# Mutational analysis of a nanobody designed against a DUF4352 domain-containing protein

The target was a DUF4352 domain-containing protein from Pseudomonadota.

Target sequence: MTETGSAEGQVVEAVRSGDILTLKVRFKPIVPGKTEMVYSQITQNDYEDSFYVIAGNKKHLLLKDSNDKPLTNPKLVLKTSKDAPIAGAWQGKFPAPPKDITEVSLTIPGVETFDAIKITDR

Starting nanobody, numbered sequentially along the chain: QVQLVESGGGLVQAGGSLRLSCAASGFTLSDEPTHWYRQAPGKEREWVAAISSRSGRTHYADSVKGRFTISRDNAKNTVYLQMNSLKPEDTAVYYCNVLLVTRSLGLEAYWGQGTQVTVSA

A model of the two together, with the target as the first chain:
Amino acid sequence: MTETGSAEGQVVEAVRSGDILTLKVRFKPIVPGKTEMVYSQITQNDYEDSFYVIAGNKKHLLLKDSNDKPLTNPKLVLKTSKDAPIAGAWQGKFPAPPKDITEVSLTIPGVETFDAIKITDR
Amino acid sequence: QVQLVESGGGLVQAGGSLRLSCAASGFTLSDEPTHWYRQAPGKEREWVAAISSRSGRTHYADSVKGRFTISRDNAKNTVYLQMNSLKPEDTAVYYCNVLLVTRSLGLEAYWGQGTQVTVSA
């Protein structure tokens, strides 16, 4: 559930491959006819505090590219209009947890935490 | 096979009540947000109510707030719409709806056949 309640996210992929965990979320409309700005940019504080995976007792932040940009959507806007059956999509890449960790939680800003996400190894 | 089957519609006088049911098969209803829509003849389909997945939070169109209640029975894999204080304007075919994730990670809408509600003056 997003903070305004206009949409609900569902984790549709959680794949560990090599050193990378890739998470993908799809947002389903709850209340039609809304536009929700979940986040408009990623500040350093947002990066450190608002985007993370919990794996066991460890916190993992988003991986970054060679330009120091986090490997995720630079902004997230959800639209529950009649013209868009999917309200939005999000993805992020994190350091892979150890193989014995089979579940994680995901936190992103403006969205209720996703718990008990089952990892698929590839 | 994914299927939604609505039931419970009928003819009722204004001020009366009905309870609609949406029985789901082929997926777990509590894992999915579920919606009620309605469509009167010659009009666009209109959103009525939603229930979120696991938390079960409910939302309503302004036209039905305070009169309609959406609920879910997870053991029966069924969503309900309790309709009280019915008005002639509520006359429509009522549909339940879910969006399910496809293999390409898109969404596909599934609808029931609908159940007719007719409210006489």
């Amino acid at each position: 559930m997003t903070e305004t309640g206009s949409a609900e996210g569902q984790v549709v992929e959680a794949v560990r491959s090599g050193d990378i965990l890739t998470l993908k979320v799809r947002f389903k409309p709850i209340v039609p006819g809304k536009t929700e700005m979940v986040y408009s940019q990623i500040t350093q504080n947002d990066y450190e505090d608002s985007f993370y995976v919990i794996a066991g007792n460890k916190k993992h932040l988003l991986l970054k590219d060679s330009n120091d940009k986090p490997l995720t959507n630079p902004k997230l806007v959800l639209k529950t209009s009649k013209d868009a059956p999917i309200a939005g999509a999000w993805q992020g890449k994190f350091p892979a947890p150890p193989k014995d960790i089979t579940e994680v939680s995901l936190t992103i800003p403006g969205v209720e935490t996703f718990d008990a996400i089952k990892i698929t190894d590839r | 096979q994914v299927q939604l089957v609505e039931s419970g519609g009928g003819l009722v006088q204004a001020g009366g009540s009905l309870r609609l049911s949406c029985a789901a098969s082929g997926f777990t209803l509590s894992d999915e947000p579920t919606h009620w829509y309605r469509q009167a003849p010659g009009k666009e389909r209109e959103w009525v109510a939603a229930i979120s997945s696991r938390s079960g939070r409910t939302h309503y169109a302004d036209s039905v707030k305070g009169r309609f209640t959406i609920s879910r029975d997870n053991a029966k894999n069924t969503v309900y719409l309790q309709m009280n204080s019915l008005k002639p304007e509520d006359t429509a075919v009522y549909y339940c709806n879910v969006l399910l994730v496809t293999r390409s990670l898109g969404l596909e809408a599934y609808w029931g056949q609908g159940t007719q509600v007719t409210v006489s003056a």

All structures and effects on binding were computed rather than measured.

## Design 1: alanine 50 to proline

With alanine 50 mutated to proline in CDR2, the nanobody's engagement with the target was predicted to fade. Pro50 rested against target Ile30, as alanine had, but binder His59 lost its contact with that residue. The larger, more rigid proline may have fitted this site poorly. The starting nanobody remained the parent sequence.

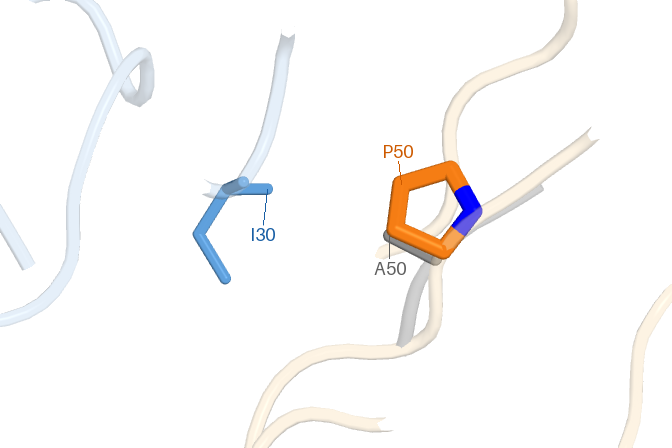
Alanine 50 to proline beside target Ile30, with the old side chain in gray, the new one in orange and the target in blue. Each close-up shows one of several predicted models, with close polar atoms joined by dashes; the text follows the consensus of the predictions, so the two can differ.

## Design 2: arginine 57 to isoleucine

The interaction made by the arginine 57 to isoleucine variant kept roughly the predicted strength of the parent sequence. In CDR2, Arg57 had lain against target Met1 and formed a salt bridge with target Glu112, whereas isoleucine made no persistent contact. Those interactions therefore appeared to contribute little. The mutation was not retained.

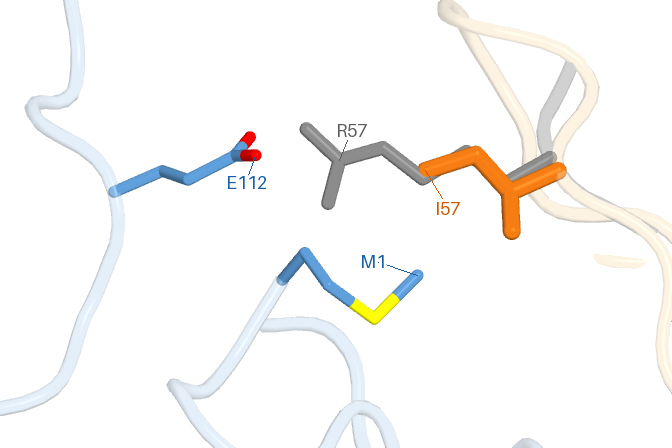
Arginine 57 to isoleucine, with target Met1 and Glu112.

## Design 3: leucine 99 to methionine

In the leucine 99 to methionine variant, predicted recognition of the target was poorer. This CDR3 residue kept the hydrogen bond from its backbone to target Lys28, but its side chain exchanged target Pro29 for Pro85. The contacts alone did not explain why that exchange was unfavorable, and Leu99 was kept.

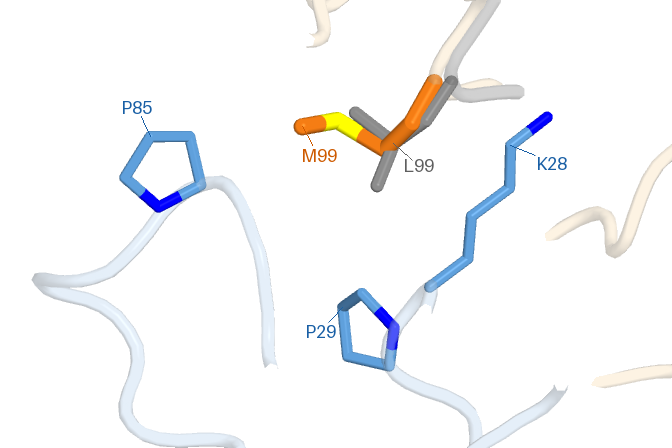
Leucine 99 to methionine, with target Lys28, Pro29 and Pro85.

## Design 4: alanine 50 to phenylalanine

Introduced into the parent sequence, alanine 50 to phenylalanine produced a large loss in computed binding. Phe50 still met target Ile30, but binder Pro33 no longer did. Although an aromatic ring is chemically suited to isoleucine, its bulk probably disturbed the neighboring packing. The mutation was discarded.

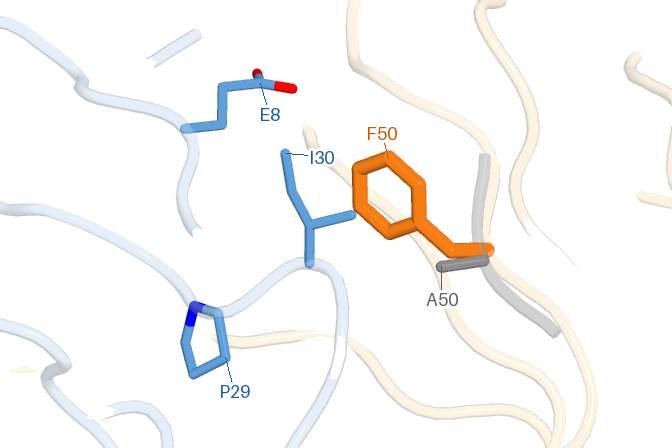
Alanine 50 to phenylalanine, with target Glu8, Pro29 and Ile30.

## Design 5: leucine 105 to glycine

The leucine 105 to glycine variant's engagement with the target was predicted to fall sharply. Leu105, in CDR3, had covered target Val12 and Glu13 while its backbone hydrogen-bonded to target Arg26. Glycine only grazed Arg26, and a new contact between binder His59 and target Gly5 did not compensate. Removing the side chain probably sacrificed nonpolar packing and loosened the loop, so leucine stayed.

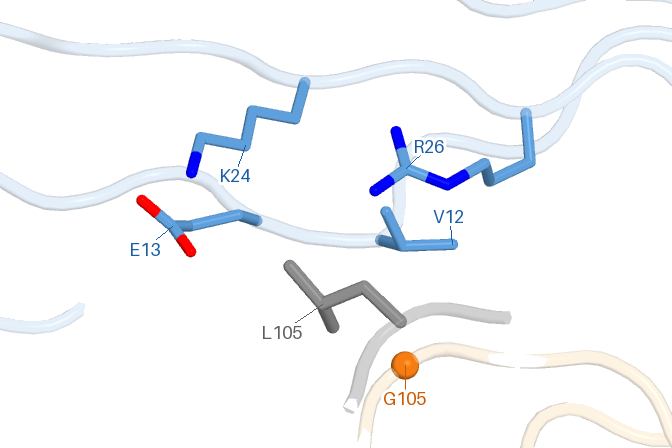
Leucine 105 to glycine, with target Val12, Glu13, Lys24 and Arg26.

## Design 6: proline 33 to asparagine

The modelled interaction of the proline 33 to asparagine variant lost considerable strength against the parent sequence. Pro33, in CDR1, had nestled among target Glu8, Lys28 and Ile30. The variant could not be placed reliably on the target, leaving its contacts unknown, although the loss of a rigid, nonpolar ring was a plausible cause. Proline was retained.

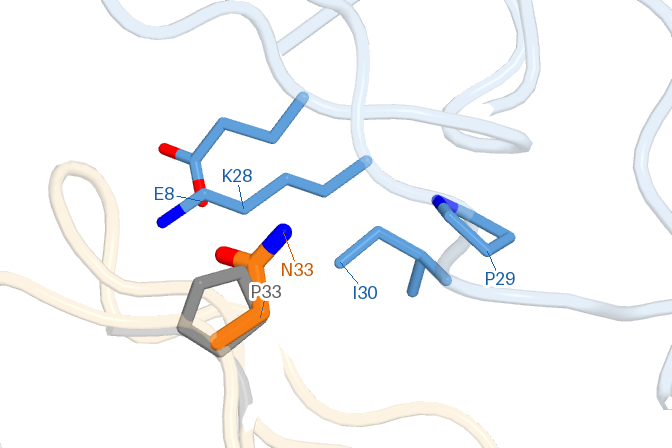
Proline 33 to asparagine, with target Glu8, Lys28, Pro29 and Ile30.

## Design 7: valine 101 to tryptophan

In the valine 101 to tryptophan variant, predicted recognition of the target was better. Valine at this CDR3 position had reached only target Val12. Tryptophan kept that contact, extended across target Arg26, Phe27, Lys28 and Ile86, and hydrogen-bonded to target Gln10. Elsewhere, hydrogen bonds formed from the backbone of binder Asp31 to target Gln10 and from binder Arg57 to the backbone of target Thr2, while binder His59 met target Gly5.

The broad indole ring probably suited a surface made of hydrophobic residues and the aliphatic stems of arginine and lysine, while also offering a hydrogen bond donor. This design became the parent sequence.

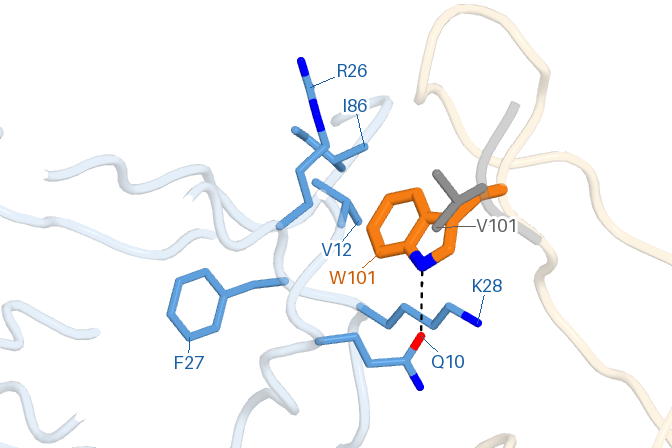
Valine 101 to tryptophan, with target Gln10, Val12, Arg26, Phe27, Lys28 and Ile86.

## Design 8: leucine 105 to valine

Introduced into the new parent sequence, leucine 105 to valine produced a loss in predicted binding. In this background, Leu105 had lain against target Val12 and Arg26, with its backbone hydrogen-bonded to the latter. Valine preserved only the packing against Arg26. Together with the glycine result, this suggested that the position needed reach as well as hydrophobicity. The mutation was dropped.

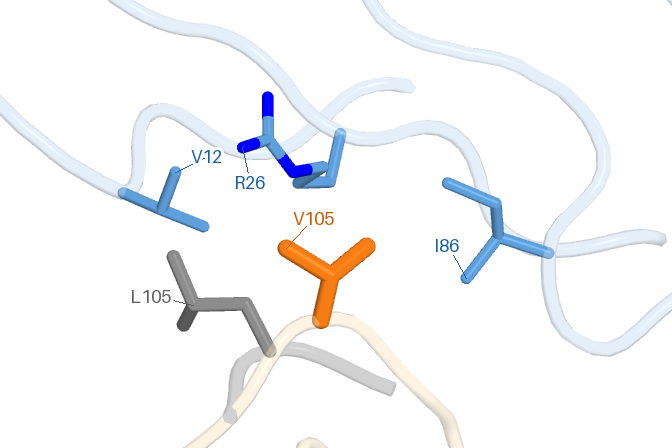
Leucine 105 to valine, with target Val12, Arg26 and Ile86.

## Design 9: alanine 50 to tryptophan

The alanine 50 to tryptophan variant's engagement with the target was expected to weaken greatly. Alanine had sat against target Ile30, whereas the variant yielded no dependable binding arrangement to inspect. The result was consistent with limited room at this position, and Ala50 remained.

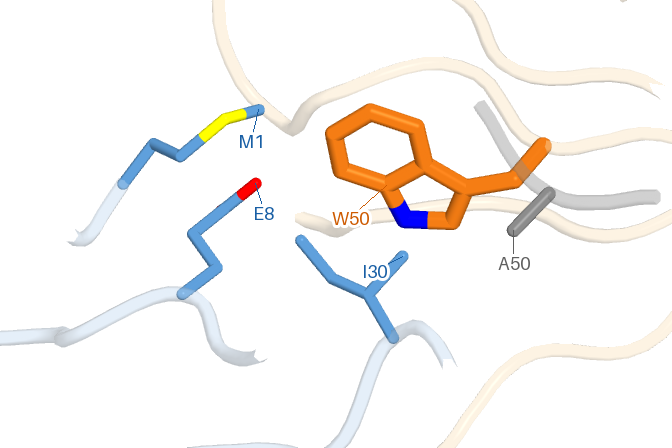
Alanine 50 to tryptophan, with target Met1, Glu8 and Ile30.

## Design 10: tryptophan 101 to glutamine

The interaction made by the tryptophan 101 to glutamine variant was computed to be far weaker than that of the parent sequence. Glutamine merely brushed target Val12 and Arg26, giving up the broad packing of tryptophan and its hydrogen bond to target Gln10. Binder Leu105 also lost its packing against Val12 and Arg26, although binder Leu99 and Leu107 gained contacts with target Pro85 and Arg26, respectively. A flexible amide apparently could not replace the aromatic surface, and Trp101 was kept.

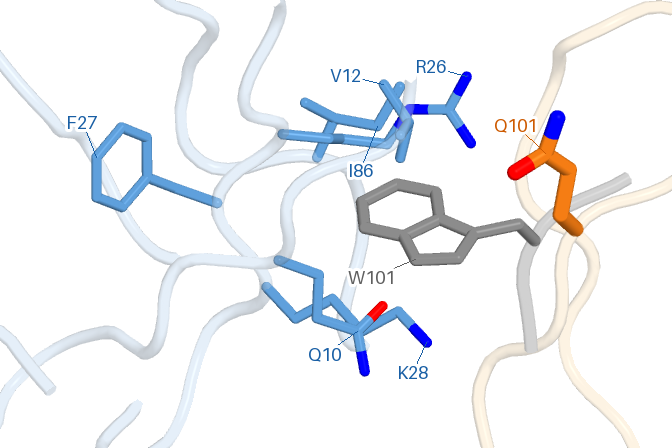
Tryptophan 101 to glutamine, with target Gln10, Val12, Arg26, Phe27, Lys28 and Ile86.

## Design 11: serine 52 to histidine

In the serine 52 to histidine variant, modelled recognition of the target improved. Ser52, in CDR2, had made only marginal contact with target Glu8. Histidine hydrogen-bonded to that glutamate and settled against target Met1 and Ile30, so its ring seemed to fill unused space while serving both polar and nonpolar neighbors. Binder Arg57 lost its salt bridge to target Glu112, which had already appeared dispensable. His52 joined Trp101 in the parent sequence.

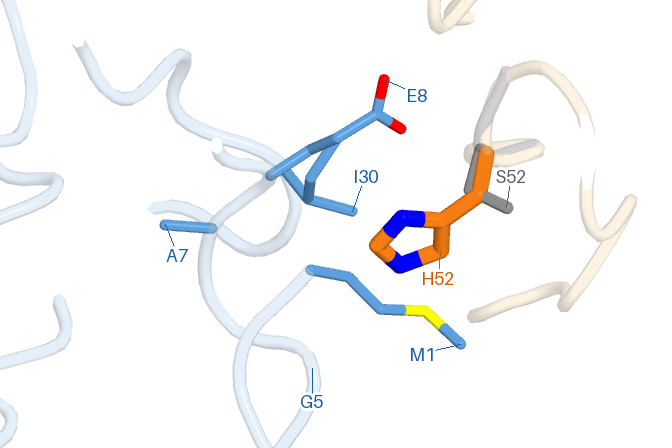
Serine 52 to histidine, with target Met1, Gly5, Ala7, Glu8 and Ile30.

## Design 12: serine 53 to arginine

Introduced into this parent sequence, serine 53 to arginine produced a large loss in predicted binding. Ser53, in CDR2, had hydrogen-bonded to target Glu8 through both backbone and side chain. Arginine kept the backbone bond, lay along Glu8 in a salt bridge, and bonded to the backbone of target Gly9.

Around it, binder Asp31 lost its bond to target Gln10, which binder Trp101 now pressed against, and binder Pro33 parted from Glu8. The hydrogen bond from binder His35 moved from the backbone of target Pro29 to that of Ile30. Accommodating the long side chain may have cost more than the charge pairing returned, and serine was retained.

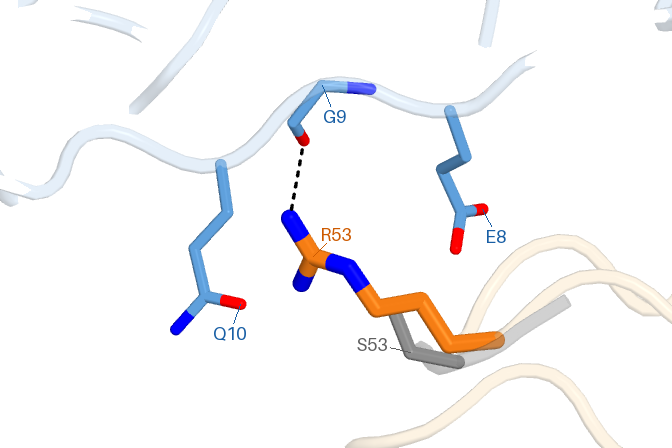
Serine 53 to arginine, with target Glu8, Gly9 and Gln10.

## Design 13: alanine 50 to methionine

The alanine 50 to methionine variant's predicted engagement with the target faded markedly. Ala50 by now only skimmed target Ile30, yet lengthening it left the binder without a reliably modelled position on the target. Even a flexible side chain seemed too large here, and the parent sequence was unchanged.

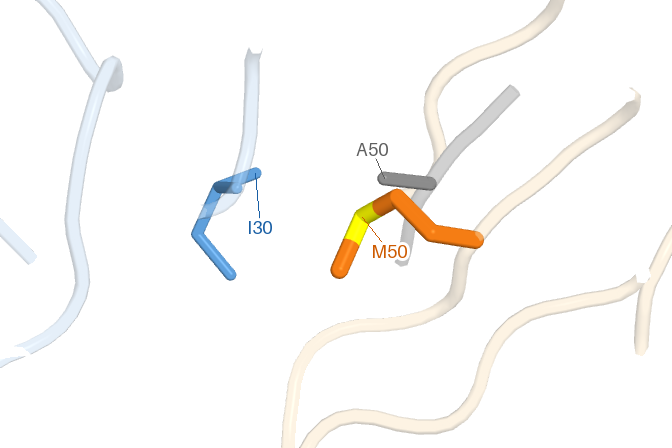
Alanine 50 to methionine, with target Ile30.

## Design 14: serine 55 to proline

The interaction made by the serine 55 to proline variant approximately matched the computed strength of the parent sequence. In CDR2, proline turned a glancing contact with target Met1 into closer packing. Binder Arg57 gained a hydrogen bond to the backbone of target Glu3, while binder His59 left target Ile30. These changes were either minor or offsetting, it seemed, and the mutation was not carried forward.

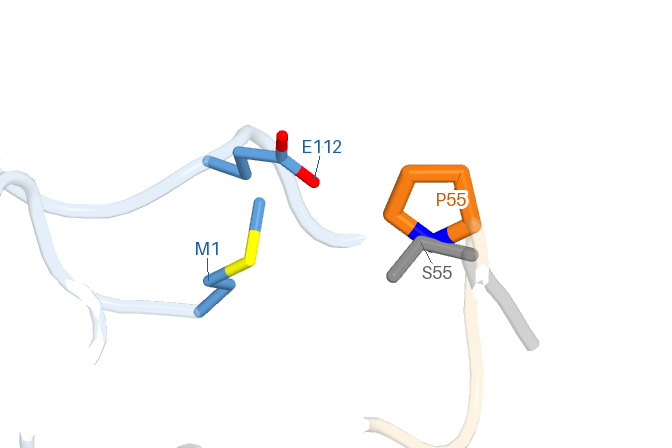
Serine 55 to proline, with target Met1 and Glu112.

## Design 15: proline 33 to glutamine

In the proline 33 to glutamine variant, predicted recognition of the target was much poorer. Glutamine still met target Lys28 and Ile30 and added a hydrogen bond to the backbone of target Pro29, but no longer lay against target Glu8. Binder His35 lost its own bond to Pro29, binder Asp31 its bond to target Gln10, and binder Trp47 its contact with target Val31. As with asparagine, an amide appeared unable to reproduce the compact fit of proline, which was kept.

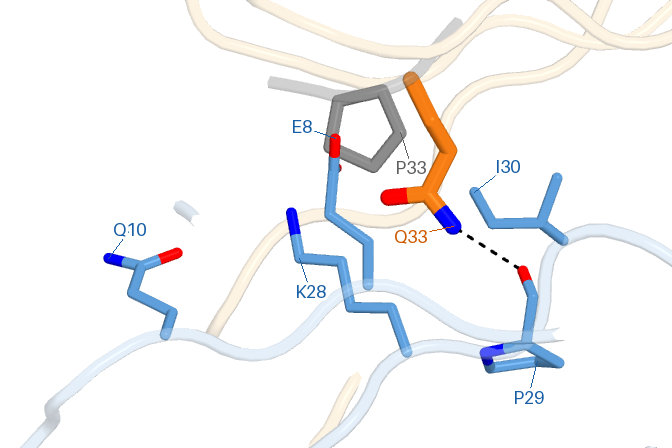
Proline 33 to glutamine, with target Glu8, Gln10, Lys28, Pro29 and Ile30.

## Design 16: leucine 99 to arginine

Introduced into the parent sequence, leucine 99 to arginine produced essentially no net change in predicted binding. The backbone bond to target Lys28 survived, but packing against target Pro29 did not. Binder Glu32 and Arg57 gained hydrogen bonds to target Gln10 and the Glu3 backbone, respectively, and binder Ser55 closed on target Met1. Meanwhile, binder His35 and His59 lost their respective contacts with target Pro29 and Ile30.

Since methionine and arginine both gave up Pro29 with different outcomes, that contact alone could not account for the behavior of this position. Leu99 stayed.

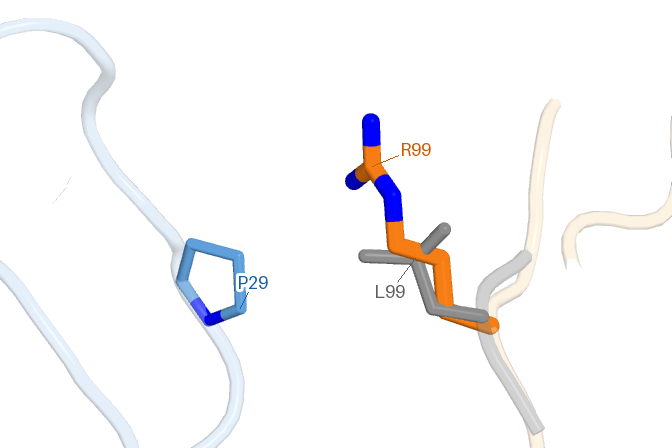
Leucine 99 to arginine, with target Pro29.

## Design 17: serine 53 to asparagine

The serine 53 to asparagine variant's engagement with the target was predicted to decline steeply. Asparagine touched target Glu8 but made neither the backbone nor the side-chain hydrogen bond of serine. Binder His35 lost its bond to target Pro29, and binder His59 and Leu105 their packing against target Ile30 and Arg26, respectively. New contacts from binder Ser55 to target Met1 and from binder Arg57 to the backbone of target Thr4 did not compensate. As with arginine, a larger residue probably spoiled the close fit of the hydroxyl, and the mutation was discarded.

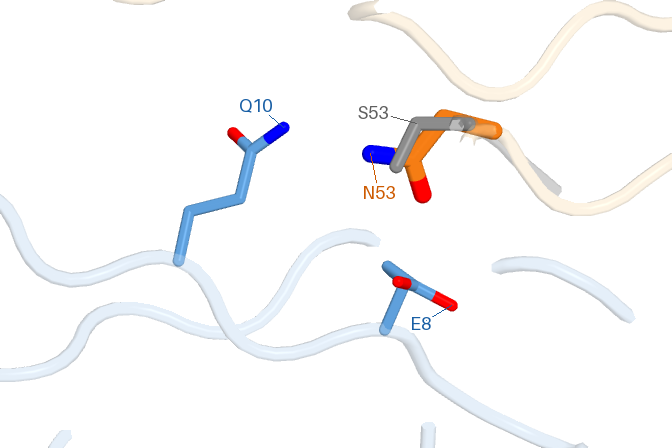
Serine 53 to asparagine, with target Glu8 and Gln10.

## The resulting nanobody and the preferences of the target

The best design was design 11, which combined valine 101 to tryptophan with serine 52 to histidine. Its predicted binding was far better than that of the starting nanobody, and its interface was modelled with confidence.

Final sequence: QVQLVESGGGLVQAGGSLRLSCAASGFTLSDEPTHWYRQAPGKEREWVAAIHSRSGRTHYADSVKGRFTISRDNAKNTVYLQMNSLKPEDTAVYYCNVLLWTRSLGLEAYWGQGTQVTVSA

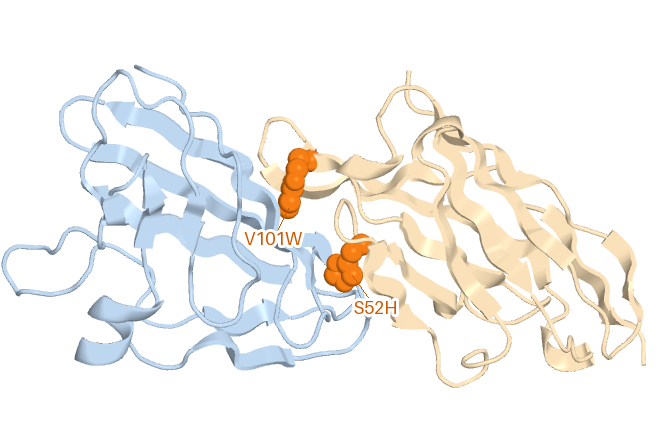
The final complex, with the target in pale blue, the binder in pale orange and the side chains of binder His52 and Trp101 as orange spheres.

The predictions favored a large aromatic side chain at binder position 101, spanning target Val12 and Arg26 to Lys28 while hydrogen-bonding to Gln10, with the reach of leucine at binder position 105 beside it. At target Glu8, they favored hydrogen bonds from a histidine at binder position 52 and a small serine at 53. Around target Ile30, they favored compact residues, namely proline at binder position 33 and alanine at 50. The framework contacts of binder Glu44 with target Lys82, and of binder Trp47 with target Val31 and Pro32, were present in the final model but were never probed by mutation.

Binder positions 55 and 57 tolerated the substitutions tried, and position 99 accepted arginine but not methionine. The predictions disfavored enlarging positions 50 or 53, placing amide side chains at 33 or 101, and shortening Leu105. Added bulk improved modelled binding where there appeared to be uncovered target surface within reach, whereas even a new salt bridge accompanied a loss where the existing fit seemed tight.